Engineer: The surface we are looking at is a patch of strands, with adjoining loops and a little helix, on the FeoA-like domain-containing protein of an unclassified Sulfurovum. The binder is a nanobody, and both chains are numbered sequentially, without an antibody numbering scheme.

The target is: MLLNELDENTKAVITSINAGRELKSRLYSFGLTKGKEFKVKRYSLNKNVVEIEVDRSLVGLRRGESEKIEVEIIS

The starting nanobody is: QVQLQESGGGLVQPGGSLRLSCAASGSTFSAYRFGWYRQDPGKGRELVALITTKGDAIYAGSVKGRFTISRDNAKNTVYLEMSSLKPEDTAVYYCNAYDVKRKRSYDQFWGQGTQVTVSS

Folding the sequences together gives this model.
């Protein structure tokens, strides 16, 4: 399933990033790699941005980014 | 629905190895993502490893490089090969299955657990 399909407060793990080199490199700089666990904190009002907690940091992802990240629900 | 039976747990010395097995029955094995979770007394279950329907493996950082998850679709069995075992790996290990076609399904299926004890 895709990251942007997760409900708020869901804990999940990244299984794949289906993005081009530039976008993938940018996501890697945020620590978003295969095997990374995260928690969905909140969505923007229009649902175009999802804020996730990765380690101790908050990362905002736009739909164009979050729809390219495959995940598995942990809890 | 799917029924899960773990085996292979036991007592092992630090640095030792074990192989856990999870036999699945009662449903189509290929439709499930499988995982191994573990639980210390008084704590919640934590993820150890996942294996996707496509066979991609994902590991918790604490076990990466020491544990290997695999699936044998012909035998309807999931394995966890554990090596370089440490006292902190002591836990009850649970097999887990999740039907990937049910995007809103919260029906995760669990085995009964198998105890792994790593002690001198």
């Amino acid at each position: 399933m895709l990251l942007n399909e997760l409900d708020e407060n869901t804990k999940a793990v990244i299984t794949s990033i289906n993005a081009g080199r530039e976008l993938k490199s940018r996501l890697y700089s945020f620590g978003l790699t295969k095997g990374k666990e995260f928690k969905v904190k909140r969505y923007s009002l229009n649902k175009n941005v999802v804020e996730i907690e990765v380690d101790r940091s908050l990362v905002g992802l736009r739909r164009g980014e979050s729809e390219k990240i495959e995940v598995e629900i942990i809890s | 629905q799917v029924q899960l039976q773990e085996s292979g747990g036991g007592l092992v010395q630090p640095g030792g190895s074990l192989r856990l097995s999870c036999a699945a029955s009662g449903s189509t094995f290929s439709a499930y993502r499988f995982g191994w979770y573990r639980q210390d007394p008084g704590k919640g279950r934590e993820l150890v490893a996942l294996i996707t329907t496509k066979g991609d493996a994902i590991y918790a950082g604490s076990v990466k490089g020491r544990f290997t998850i695999s699936r044998d679709n012909a035998k309807n069995t999931v394995y966890l090969e554990m090596s370089s075992l440490k006292p902190e790996d002591t836990a009850v290990y649970y097999c887990n299955a999740y039907d990937v076609k049910r995007k809103r399904s919260y029906d995760q299926f669990w085995g009964q657990g198998t105890q792994v004890t790593v002690s001198s």

Analyst: Every structure and outcome here is computed from modelled interfaces, and none is measured. Each variant is compared with the template, the best design so far. That is initially the starting nanobody, which has no reliable modelled position on the target.

Engineer: What would you expect from the replacement Q108M in the binder's CDR3?

Analyst: Expect much stronger binding. The nanobody now settles into a defined pose, with M108 lying against the target's I73 and I74. Methionine is about as long as glutamine but lacks the polar amide, so it plausibly suits these nonpolar strand residues better. This variant becomes the template.

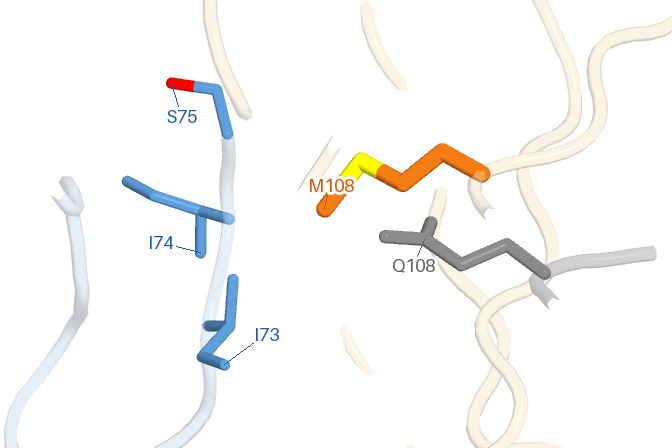
Q108M is shown near I73, I74 and S75, with the old side chain gray, the new one orange and the target's residues blue. These views use one predicted model apiece and draw its polar contacts as dashes; some don't hold up in repeat predictions, and the text doesn't count them.

Engineer: Tell me plainly whether I58E in CDR2, together with R102F in CDR3, helps or harms.

Analyst: It harms predicted binding badly, and the pose becomes uncertain. The binder's I58 rests on the target's V13, T15 and K34, whereas R102 has no consistent partner. Putting a charge against that partly nonpolar patch could be costly, but the two replacements come together, so neither can be blamed alone. The template stays.

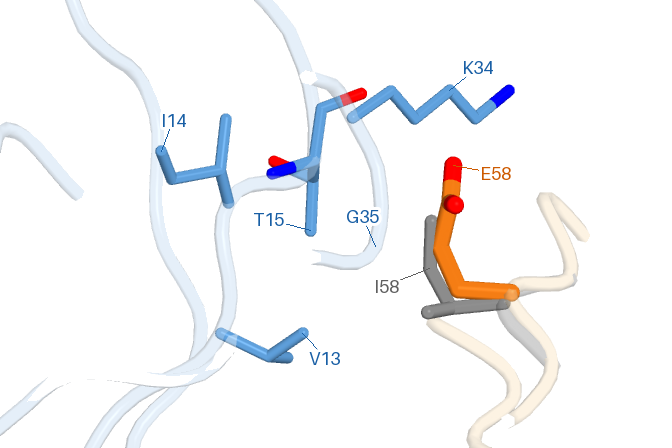
I58E is shown with the variant laid onto the earlier pose, near target V13, I14, T15, K34 and G35.

Engineer: Would the I58V variant bind less well than the template?

Analyst: No, it is predicted to bind better. V58 keeps isoleucine's contacts with the target's V13, T15 and K34 and adds G35, while the binder's L47 comes against V13. Valine is still branched and nonpolar but one carbon smaller, which may let the surfaces sit closer. I58V is carried forward.

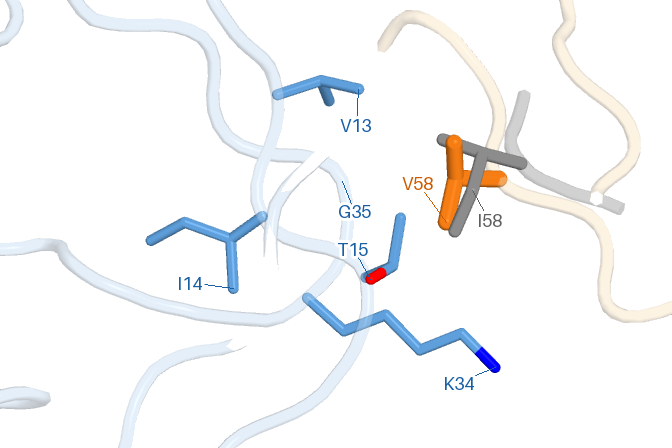
I58V is shown beside target V13, I14, T15, K34 and G35.

Engineer: What would you expect from A57D, next door in CDR2?

Analyst: Expect roughly unchanged binding. Alanine only grazes the target's K34, and aspartate makes a hydrogen bond to it through the backbone. A backbone bond is not a pairing of charged side chains, which may be why the added charge brings no clear benefit. A57 stays.

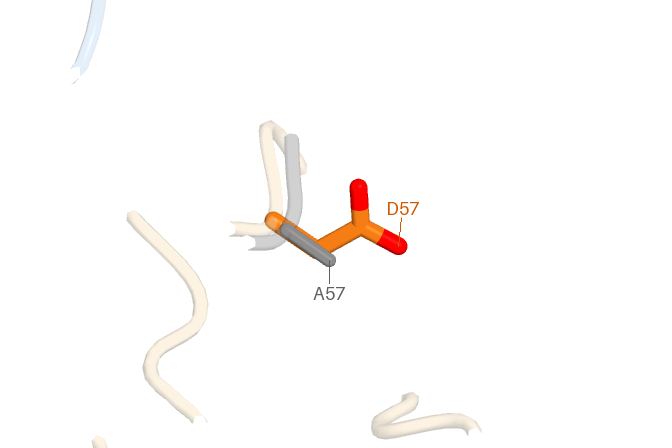
A57D is shown with no target residue close enough to draw.

Engineer: Does Y106R in CDR3 help or harm?

Analyst: Neither, really, in the prediction. Tyrosine has no lasting contact, while arginine forms a salt bridge with the target's D7 and a hydrogen bond to T10. Such bonds can gain little when they replace bonds to water and restrain a flexible side chain, and that may be the case here. The template keeps Y106.

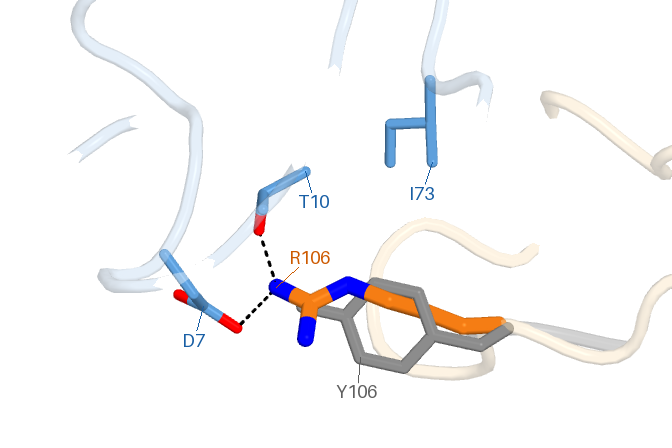
Y106R is shown with target D7, T10 and I73.

Engineer: Would T28I in CDR1 make it bind less well?

Analyst: No, the model has it binding about as well. Neither threonine nor isoleucine engages the target consistently, so the extra nonpolar surface has no evident partner. The binder's framework residue Y37 does gain contact with the target's I74, without a clear advantage. T28I is set aside.

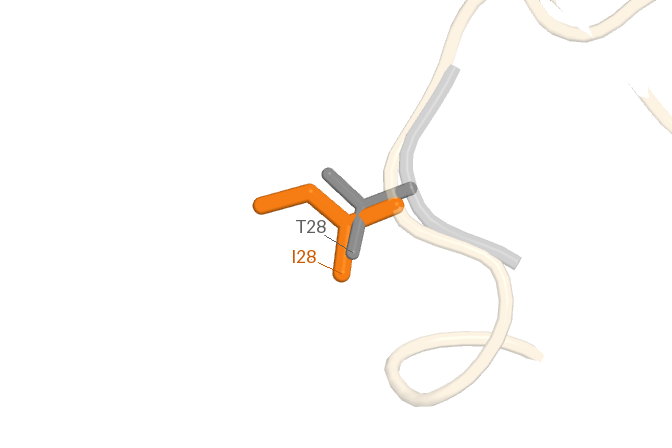
T28I is shown without target residues, none being near enough.

Engineer: What should I expect from R104L in CDR3?

Analyst: Expect weaker binding. Neither arginine nor leucine holds a stable contact with the target, so the contacts don't explain the drop. The loss of a positive charge near the target's acidic E5 and D7 is one possibility, and a change in loop shape is another. R104 stays.

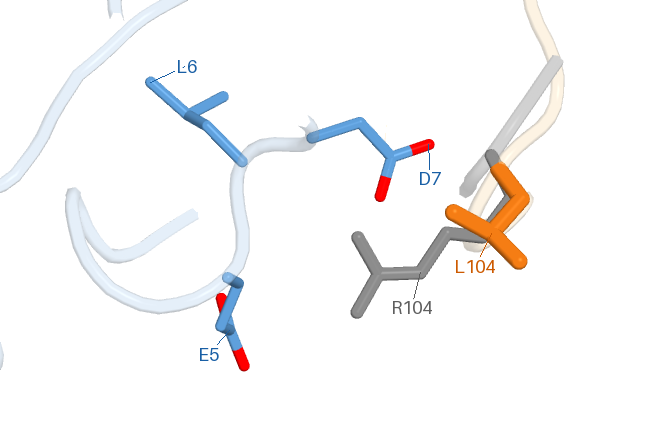
R104L is shown near target E5, L6 and D7.

Engineer: Plainly, does Y98H in CDR3 help or harm?

Analyst: It helps, according to the model. Both tyrosine and histidine lie against the target's I73, so the partner is unchanged and the cause is uncertain. The smaller ring may fit more comfortably while still offering the isoleucine a flat face. Y98H joins the template.

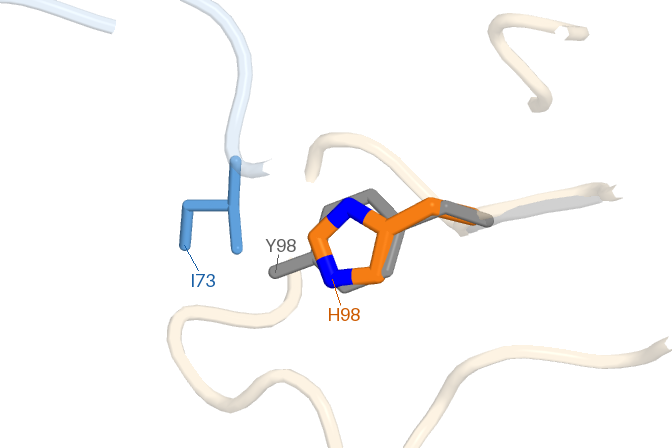
Y98H is shown next to target I73.

Engineer: Would the L50K variant, in CDR2, bind less well?

Analyst: Yes, far less well by prediction, with no dependable pose. The binder's L50 sits against the target's E72, so lysine might look like a natural partner. But glutamate also has a nonpolar stem, and the target's V13, I14 and I74 are nearby. I infer that this site needs nonpolar packing and accommodates a charged tip poorly. L50 stays.

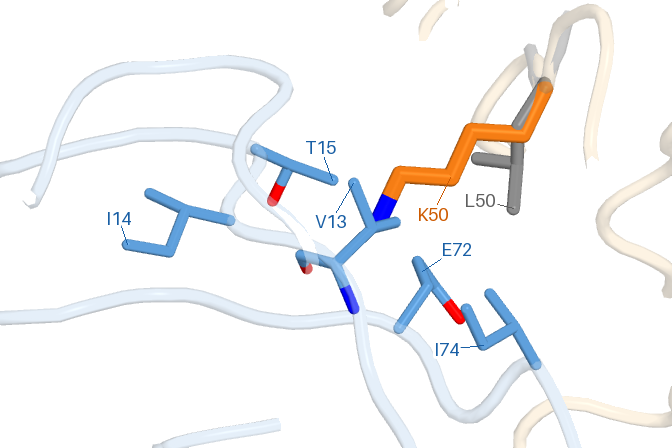
L50K is shown with the variant laid onto the earlier pose, near target V13, I14, T15, E72 and I74.

Engineer: What would you expect from K103V and M108V together in CDR3?

Analyst: Expect much weaker binding, and the model no longer places the nanobody with confidence. In the template, K103 leans on the target's M1, and M108 covers I73 and I74. Valine is short and branches close to the backbone, so it may lack the reach of either. The loss can't be divided between them, and both are dropped.

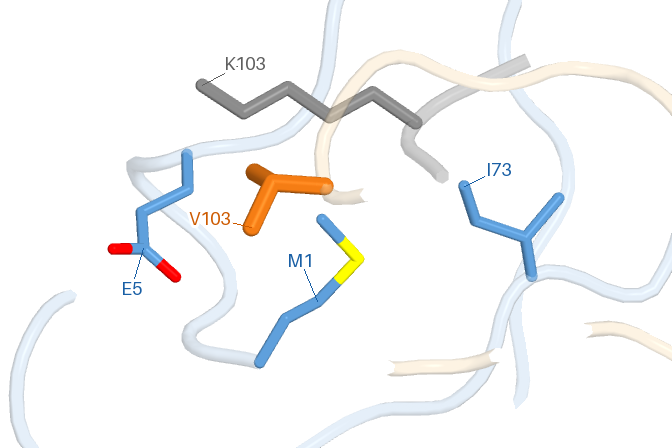
K103V is shown with the variant laid onto the earlier pose, near target M1, E5 and I73.

Engineer: Does R102S with S105P, both in CDR3, help or harm?

Analyst: Neither, as modelled. R102 brushes the target's I73, and serine brushes both I73 and M1. At binder position 105, proline rests on the target's S75 just as serine does. The loop seems to tolerate losing the long arginine and gaining a rigid proline, though opposing effects could cancel. The template is unchanged.

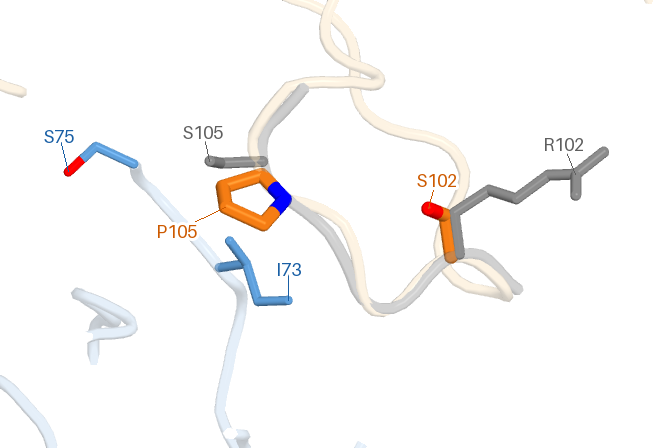
S105P and R102S are shown with target I73 and S75.

Engineer: Would K103R bind less well than the template?

Analyst: No, about as well in the prediction. Arginine lies against the target's M1, as lysine does. Both offer a long carbon stem and a positive tip, which probably makes them interchangeable here. K103 stays.

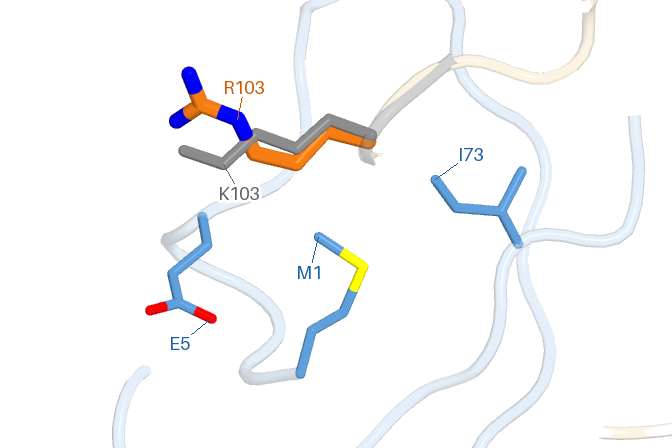
K103R is shown near target M1, E5 and I73.

Engineer: What would you expect from R33F in CDR1?

Analyst: Expect a large loss of binding, with no trustworthy pose. The binder's R33 lies along the target's E72 and hydrogen-bonds to the backbone of I73. Phenylalanine's side chain cannot donate that bond, and it brings no positive charge to the acidic neighbour. Those losses are a likely cause, so R33 stays.

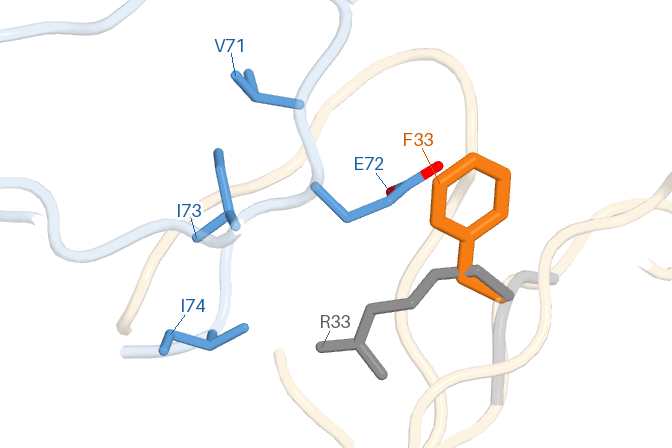
R33F is shown with the variant laid onto the earlier pose, near target V71, E72, I73 and I74.

Engineer: Tell me whether T28D helps or harms.

Analyst: Neither, the model says. Aspartate, like threonine, finds no regular partner on the target. With both a nonpolar and a charged replacement making little difference, binder position 28 appears to lie outside the interface. The template keeps threonine.

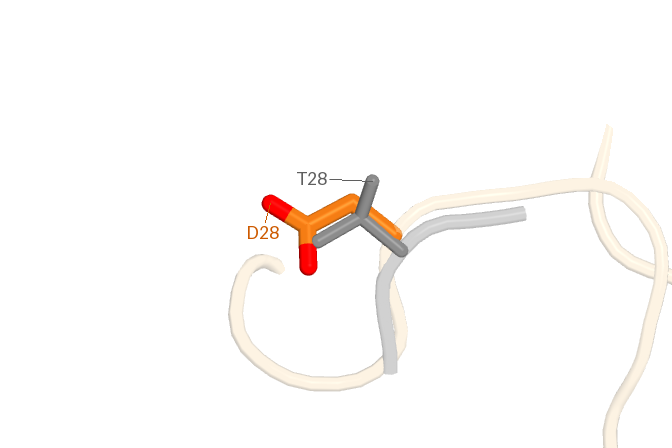
T28D is shown with no target residue within drawing range.

Engineer: Would V100S with R102S, both in CDR3, bind less well?

Analyst: No, the pair is predicted to bind better. V100 skims the target's E72 and R102 skims I73, and each serine keeps that light contact while also grazing M1. Meanwhile the binder's K103 shifts from M1 to E5. Smaller side chains may let the loop settle differently. R102S gave no gain alongside S105P, but neither serine is tried alone, so the credit belongs to the pair. Both enter the template.

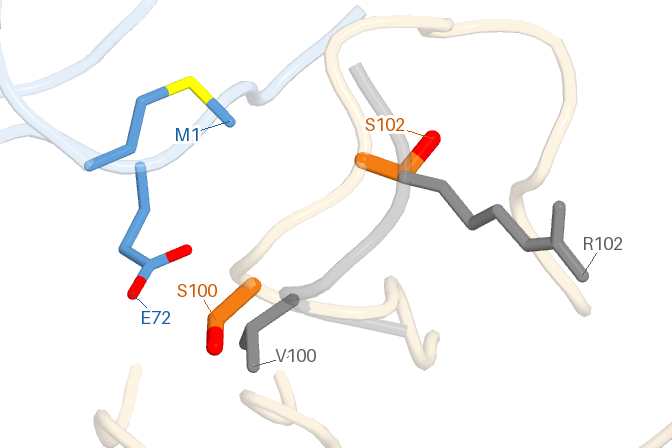
V100S and R102S are shown with target M1 and E72.

Engineer: What would you expect from K103R on this template?

Analyst: Expect about the same binding. Lysine now rests on the target's E5, whereas arginine makes only glancing contacts with M1, E5, D7 and I73. Spreading out this way brings no clear gain, and the retained length and charge may explain why little is lost. K103 stays.

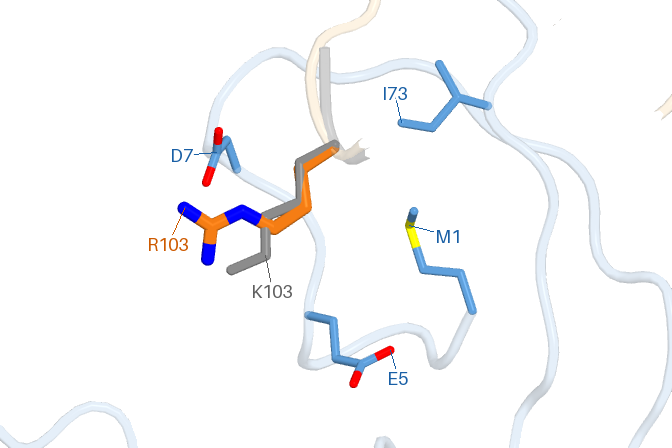
K103R is shown among target M1, E5, D7 and I73.

Engineer: Does M108D help or harm?

Analyst: It harms predicted binding. Methionine spans the target's I73, I74 and S75, while aspartate only hydrogen-bonds to S75. The binder's Y37 moves its hydrogen bond from the backbone of I74 to that of S75, and its W110 comes against S75. These contacts apparently fail to make up for the lost cover over the isoleucines, which fits the earlier advantage of methionine over glutamine. M108 stays.

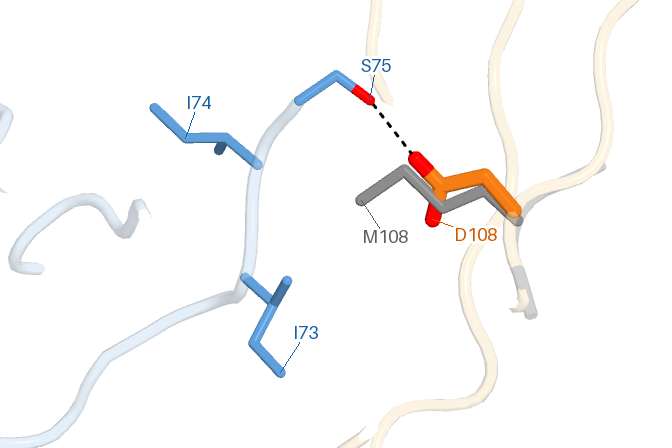
M108D is shown beside target I73, I74 and S75.

Engineer: Would R33Y in CDR1 with S102F in CDR3 bind less well?

Analyst: Yes, less well in the model, and in a different pose. R33's contacts with the target's E72 and I73 are gone, and tyrosine just grazes the target's S29. F102 lies against the target's L58, in place of serine's light touch on M1 and I73. Losing arginine is a plausible cause given R33F, but the bulky ring at 102 could contribute too. Neither is kept.

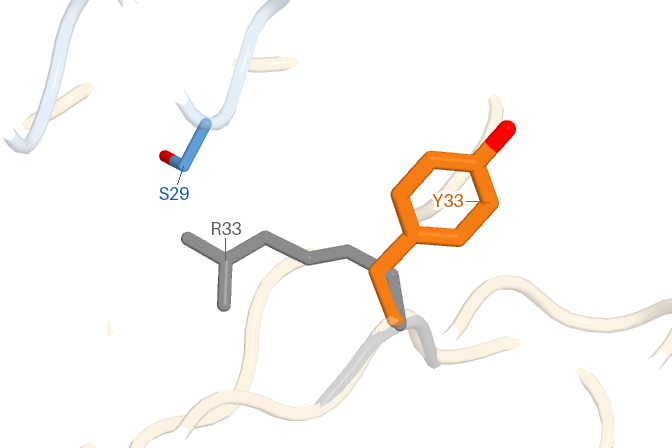
R33Y is shown with the old binder laid onto the new pose, near target S29.

Engineer: Which design comes out best overall?

Analyst: The one carrying Q108M, I58V, Y98H, V100S and R102S. It has a confidently modelled interface and is predicted to bind far better than the start.

Its sequence is: QVQLQESGGGLVQPGGSLRLSCAASGSTFSAYRFGWYRQDPGKGRELVALITTKGDAVYAGSVKGRFTISRDNAKNTVYLEMSSLKPEDTAVYYCNAHDSKSKRSYDMFWGQGTQVTVSS

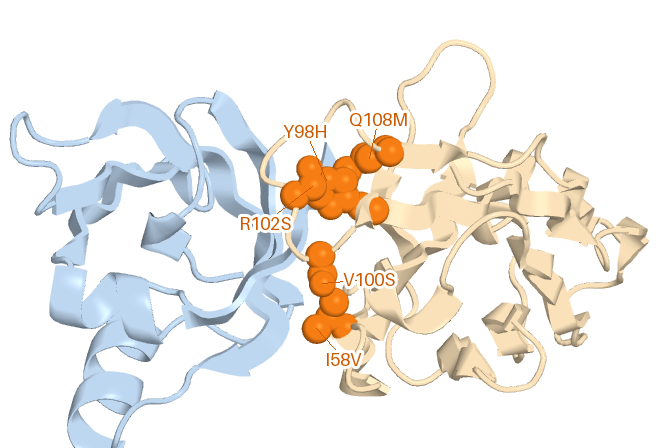
The whole final complex is shown with the target pale blue, the binder pale orange and the side chains that differ from the start as orange spheres.

Engineer: So what does this target want from a binder?

Analyst: The predictions favor close coverage of the target's strand from E72 to S75. That means a long nonpolar methionine at binder position 108, histidine over tyrosine at 98, and leucine at 50 against E72. They also favor arginine at 33, which bonds to the backbone of I73. The binder's Y37 bonds to the backbone of I74 and its S105 meets S75.

On the neighbouring patch of target V13, T15, K34 and G35, they favor a compact valine at binder position 58. The binder's T52 contacts T15 and its K54 forms a salt bridge with E70, though neither is varied. In CDR3, serines at 100 and 102 are favored as a pair, lysine or arginine serves at 103 near the target's E5, and arginine beats leucine at 104.

The predictions argue against aromatic rings at 33 and against charges at nonpolar packing sites, as with lysine at 50, aspartate at 108 and possibly glutamate at 58. They also disfavor shortening 103 and 108 together. The extra polar bonds at 57 and 106, and the changes at 28, bring no clear predicted gain.